# Designing a minibinder against an ArsR family regulatory protein

The target is an ArsR family regulatory protein from Bacteroidota.

Target sequence: MNDVFKAIADPTRREILLILAKGSENVNTIAEKFNMSRPAVSKHIKILAESNLVRLEQDITDSRQRNCFAQLEALHEVSAYLSKLEAFWDGKLGGLENFLKKERNS

Starting binder sequence: MNEIKRELKRVVRLMKRAQEAGESEIKEEDFEILASIAELMLKLNGEDDEELQEIVEMLEEIASQ

A model of the two together, with the target as the first chain:
């Protein structure tokens, strides 16, 4: 899912993830910490949820409140991307170095 | 998390070596993605992670070319 990369591209969303990695928080608390309006925070949370980096649960004590939980296992998509990029550049570098060796040895 | 850091380090080192060997096809999208990953890792591991700081510096060197 390429949505993970969109989600982590924004510094504010990275900070939100850091907070949630330490423990769940409700949207109002996140808004207060970032000095942001609740709609602005909800937009960030929606993007994070669409990438599966965050999940939302209705608060047991107040059904109008939603608690946010980090799902850092979604970062396995980062490892998949890095593996593909590593293979690409390893092959590219090997070909380039081989060509240069032939130029010198000829 | 340490696996991602090791993978990131390998990729960035390969890209830097490729650039030094004359490769010019490094995509800006990949730079932005890698920078975002490195910044996220710094926040999760701690801003004092010397390996991640080195990775960020290598990315900046690649981008400045």

All structures and outcomes here are computed predictions, not laboratory measurements.

## 1. A18Y

What happens when A18, in the binder's first helix, becomes tyrosine?

Result: A18Y is predicted to be harmful, so the starting design remains the running best. Alanine rests against target W89, and tyrosine reaches K92 as well. However, binder E23 loses contact with both, including its salt bridge to K92. The large ring may crowd out this neighbor.

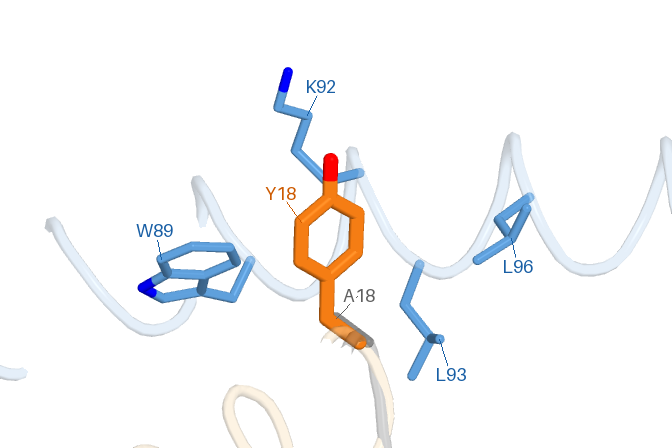
A18Y near target W89, K92, L93 and L96, with the old side chain gray, the new one orange and target residues blue. Only one of the repeated predictions is pictured each time, with dashes for its possible hydrogen bonds; only those that persist from model to model count as bonds in the text.

## 2. E7L and L8A

How does the binder fare with E7L and L8A together in its first helix?

Result: The modelled interface deteriorates sharply, and the pair is dropped. Binder L7 still touches target S79 and L82 but cannot make the glutamate's hydrogen bond to S79, while the shorter A8 loses L82. The binder shifts, and its V11 parts from target L85 and E86. Either substitution could be responsible.

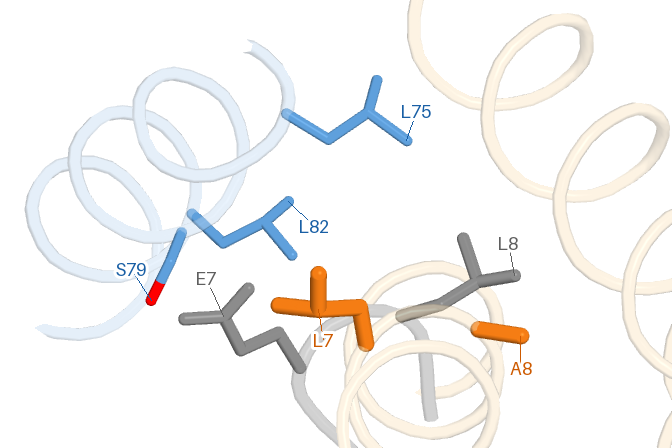
E7L and L8A near target L75, S79 and L82, with the old binder overlaid on the new pose.

## 3. L14H and S36F

What follows from pairing L14H in the binder's first helix with S36F in its second?

Result: This candidate is predicted to be harmful and is set aside. Binder H14 keeps target E86 but trades D90 for L93. Where serine met only target I8, F36 also reaches R14, L17 and L18, though binder I37 loses target Y81. The wider reach may not repay the disturbed packing, but the two substitutions cannot be judged separately.

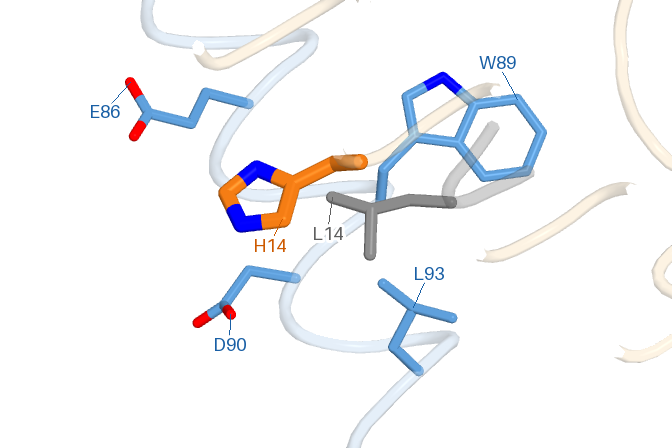
L14H beside target E86, W89, D90 and L93.

## 4. I4V

Does it matter if binder I4, in the first helix, becomes valine?

Result: I4V is predicted to be harmful, and isoleucine stays. Both side chains only graze target L75, V78 and L82, so the local contacts do not explain the outcome. Farther away, binder I37, E39 and K43 lose packing against target Y81, R14 and E15, respectively.

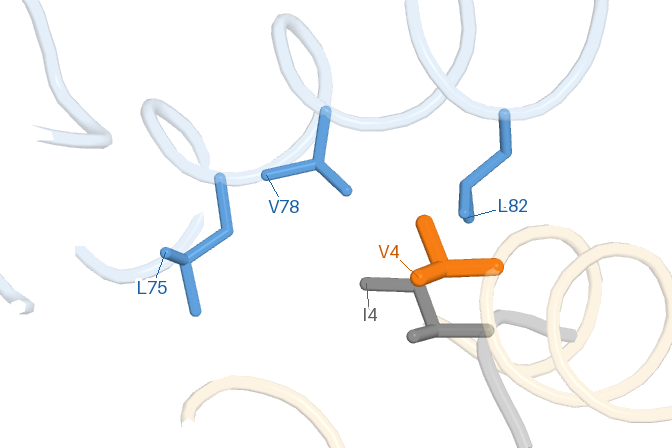
I4V with target L75, V78 and L82.

## 5. L40W

What is the effect of tryptophan in place of L40 in the binder's second helix?

Result: With L40W the modelled interface deteriorates greatly, so leucine is retained. Tryptophan keeps leucine's contacts with target I8, R14 and L75 and adds L17. Yet nearby binder I37, E39 and K43 each lose packing, which suggests that the ring is too bulky for the helix to sit closely.

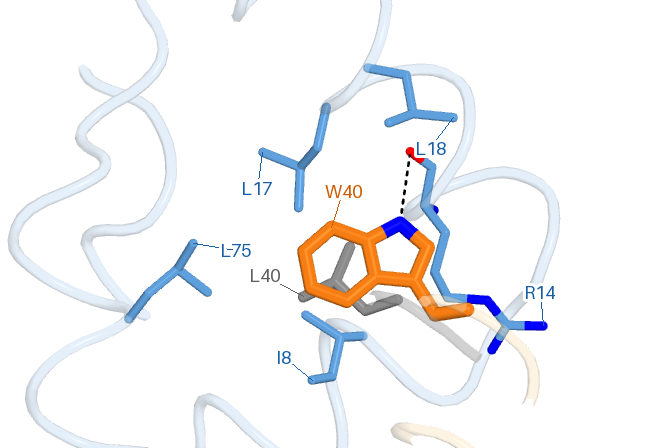
L40W among target I8, R14, L17, L18 and L75.

## 6. D30L

How does the design respond when binder D30, in the second helix, becomes leucine?

Result: D30L is predicted to be very harmful and is discarded. Aspartate hydrogen-bonds to target Y81 and touches L85, whereas the leucine variant cannot be placed reliably on the target. A leucine side chain cannot pair with the tyrosine hydroxyl, so that bond may help position the helix.

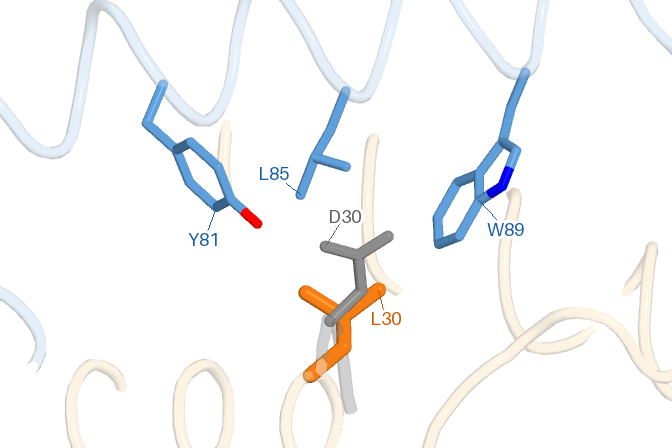
D30L with target Y81, L85 and W89.

## 7. M15A

What does M15A, in the binder's first helix, do?

Result: The modelled interface deteriorates, and methionine stays. Both residues touch target W89, but with alanine, binder E23 loses W89 and its salt bridge to target K92. New polar links from binder S36 and E39 to target R14 apparently do not compensate. The longer side chain may support the packing around the tryptophan.

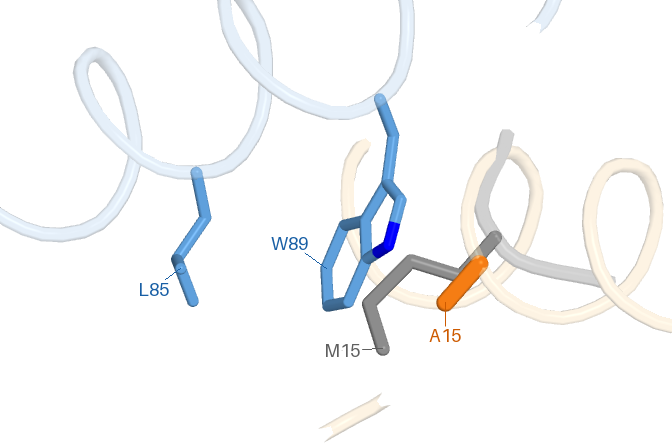
M15A beside target L85 and W89.

## 8. V11F and M15E

What if the binder's first helix carries both V11F and M15E?

Result: The pair is predicted to be strongly harmful and is not kept. Binder F11 retains valine's contacts with target L82 and L85 but exchanges E86 for W89, and binder R10 and L14 stop packing against E86. Binder E15, like methionine, touches W89. Crowding at position 11, a charge against the aromatic ring, or both could account for the outcome.

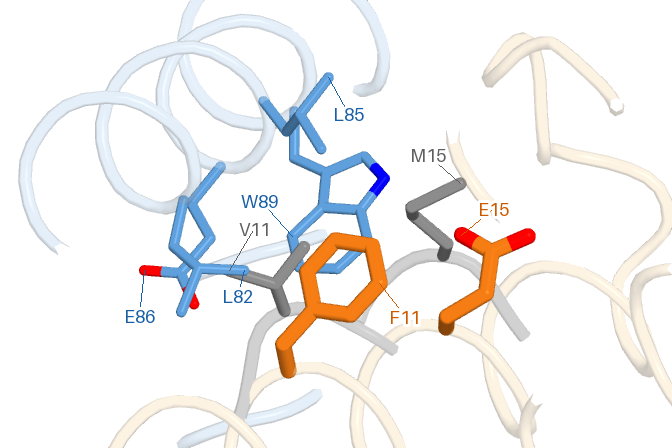
V11F and M15E with target L82, L85, E86 and W89.

## 9. E25D

How does E25D, in the loop between the binder's first two helices, affect the design?

Result: E25D is predicted to be harmless, with no clear gain, so the starting design is still the running best. Either acid forms a salt bridge with target K92. Side-chain length seems to matter little here when the charge is preserved.

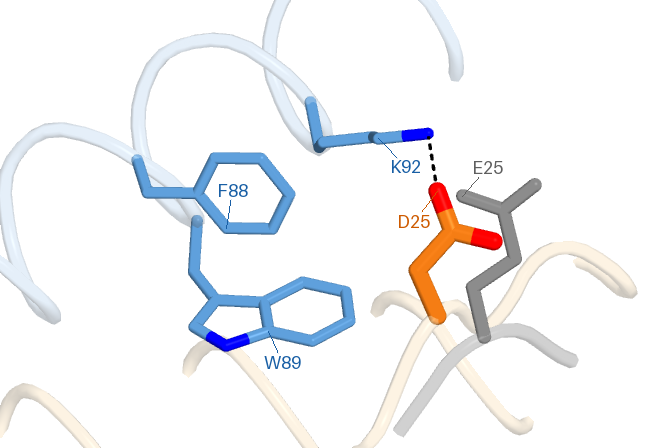
E25D near target F88, W89 and K92.

## 10. A18L and E39S

What comes of combining A18L in the binder's first helix with E39S in its second?

Result: The modelled interface improves, and this candidate becomes the running best. Where alanine touched only target W89, binder L18 also meets K92 and L93. Binder S39 keeps the glutamate's contact with target R14. Binder V11 and L34 now reach W89 too, although binder E23 leaves it. Leucine plausibly fills out a hydrophobic cluster around the tryptophan, but the credit belongs to the pair.

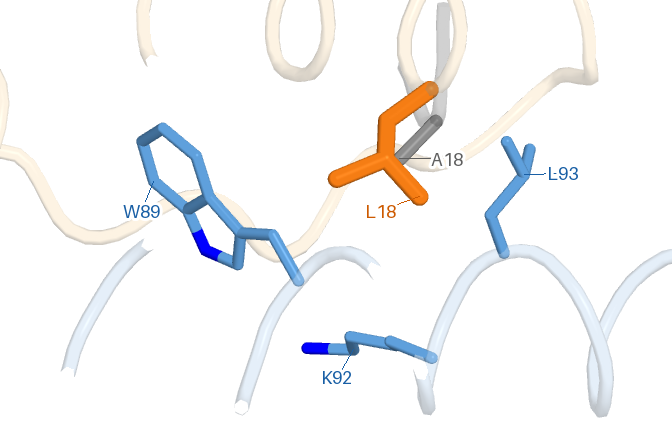
A18L with target W89, K92 and L93.

## 11. E7R and I37M

How does the running best respond to E7R in its first helix and I37M in its second?

Result: These substitutions are predicted to be highly harmful, and neither is carried forward. Binder R7 gives up the hydrogen bond to target S79 for one to S83 and a salt bridge with E86. Binder M37 keeps target V78 but swaps F5, Y81 and L82 for I8 and L75. The redirected polar contacts or the lost aromatic packing may be the cause.

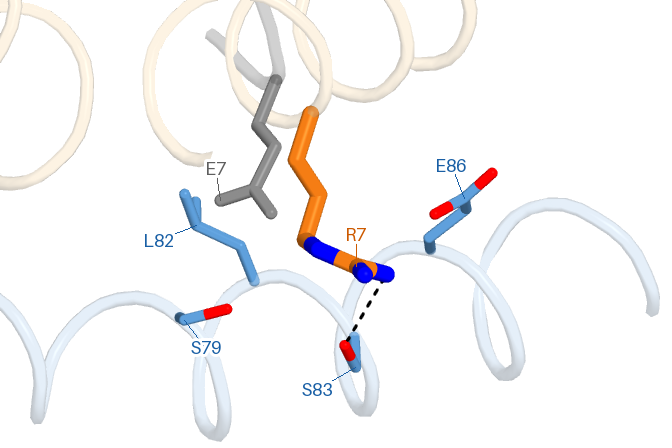
E7R beside target S79, L82, S83 and E86.

## 12. K43L

What happens when leucine replaces K43 in the binder's second helix?

Result: K43L is predicted to be helpful and joins A18L and E39S in the running best. Lysine lay against target E15 and formed a salt bridge with it. Leucine gives up that bridge but touches both E15 and R14 of the target. Charged residues have nonpolar stems, and covering these may be worth more than an ion pair that competes with water.

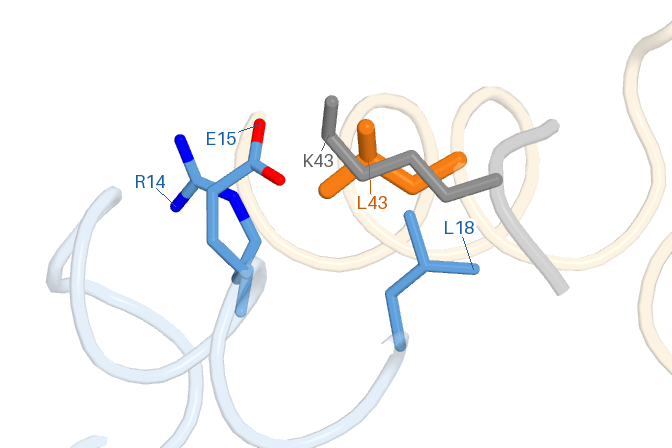
K43L with target R14, E15 and L18.

## 13. I33W and L40E

What do I33W and L40E do together in the binder's second helix?

Result: The modelled interface deteriorates severely, and both are dropped. Binder I33 had contacted target F5 and Y81, and binder L40 had contacted I8, R14 and L75. The candidate has no dependable binding position, so its contacts are unknown. Added bulk among the aromatics or a charge in largely nonpolar surroundings could each be to blame.

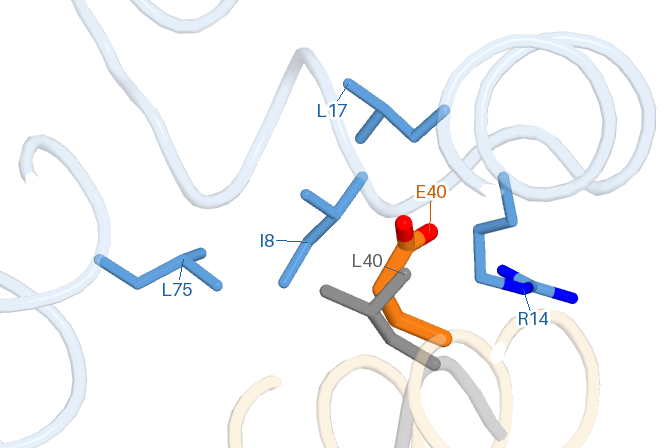
L40E overlaid on the earlier design's pose, with target I8, R14, L17 and L75.

## 14. L14F and L18T

How does a candidate with L14F and L18T in the binder's first helix compare?

Result: It is predicted to be very harmful, and both leucines stay. Binder F14 keeps target E86, W89 and D90 and adds L93. Binder T18 only brushes target W89 and L93, where leucine packed against both and K92. Binder I26 and L34 also lose W89. A loosened cluster around that ring is a likely explanation, though neither substitution is tested alone.

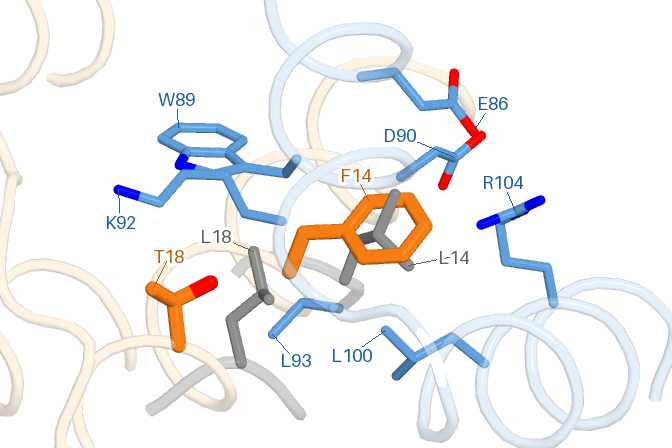
L14F and L18T with target residues including E86, W89, D90, K92 and L93.

## 15. D30P

What is the effect of proline in place of D30 in the binder's second helix?

Result: D30P makes the modelled interface deteriorate markedly, and aspartate is retained. Proline touches target W89 but lacks the hydrogen bond to Y81, and binder I37 loses target Y81 and L82. Proline may also strain the helix, but the similar outcome with leucine points to the missing bond as a shared cause.

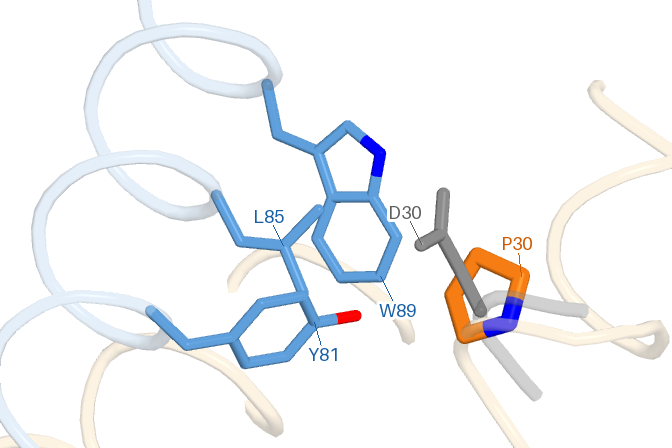
D30P near target Y81, L85 and W89.

## 16. L8P

What follows when binder L8, in the first helix, becomes proline?

Result: L8P is predicted to be severely harmful and is rejected. Leucine sat against target L82, while proline makes no lasting contact. Binder E7 also loses L82, and binder M1 loses target L75. Proline probably distorts the helix as well as removing the hydrophobic contact that the candidate with L8A also lacked.

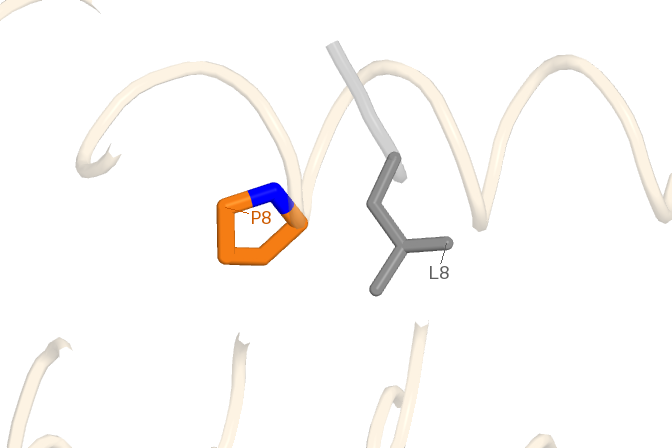
L8P with the old binder overlaid on the new pose and no target residues drawn.

## 17. I33A

Does it matter if I33, in the binder's second helix, becomes alanine?

Result: I33A is predicted to be harmless but brings no clear benefit, so the running best is unchanged. Alanine keeps the contact with target Y81 and loses F5, while binder D30 regains target L85. The full isoleucine side chain appears dispensable.

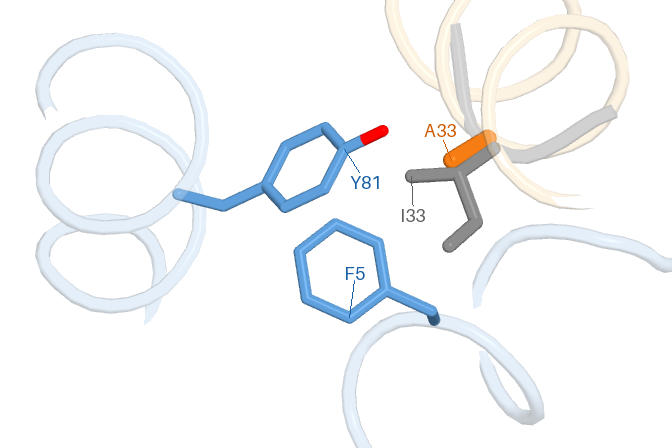
I33A beside target F5 and Y81.

## The overall best design

The best design carries A18L, E39S and K43L. Its modelled interface is greatly improved over the starting one and is predicted with confidence.

Final binder sequence: MNEIKRELKRVVRLMKRLQEAGESEIKEEDFEILASIASLMLLLNGEDDEELQEIVEMLEEIASQ

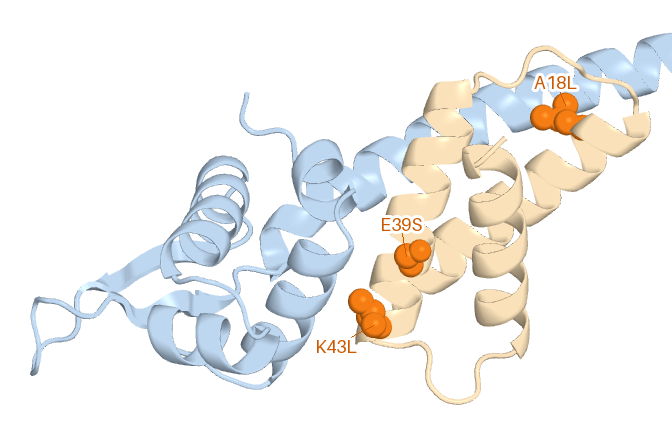
The final complex, with the target pale blue, the binder pale orange and the side chains that differ from the start as orange spheres.

## What this target wants from a binder

The predictions favor two helices that lay medium-sized nonpolar side chains against the target. On the binder's first helix, L8 and V11 cover target L82, while V11, L14, M15 and L18 gather around target W89, joined by binder I26 and L34. Leucine is the favored residue at binder position 18, although its gain comes together with E39S. Isoleucine is preferred to valine at position 4.

On the second helix, binder I37 spans target F5, V78, Y81 and L82, and binder L40 fits against I8, R14 and L75. At binder position 43, leucine against target R14 and E15 is favored over a salt-bridging lysine.

Among polar contacts, the predictions most clearly favor keeping the hydrogen bond from binder D30 to target Y81. The bond from binder E7 to target S79 may matter too, but it is only altered in paired substitutions. The binder tolerates a shorter acid at position 25 and alanine at position 33.

The predictions disfavor tyrosine at binder position 18, tryptophan at 40, alanine at 15, proline at 8, and leucine or proline at 30. Paired substitutions also cast doubt on acids at 15 and 40. Every candidate that introduces an aromatic ring fares worse, even when the ring reaches more of the target, so the favored side chain is one that fills its place while leaving the surrounding packing largely intact.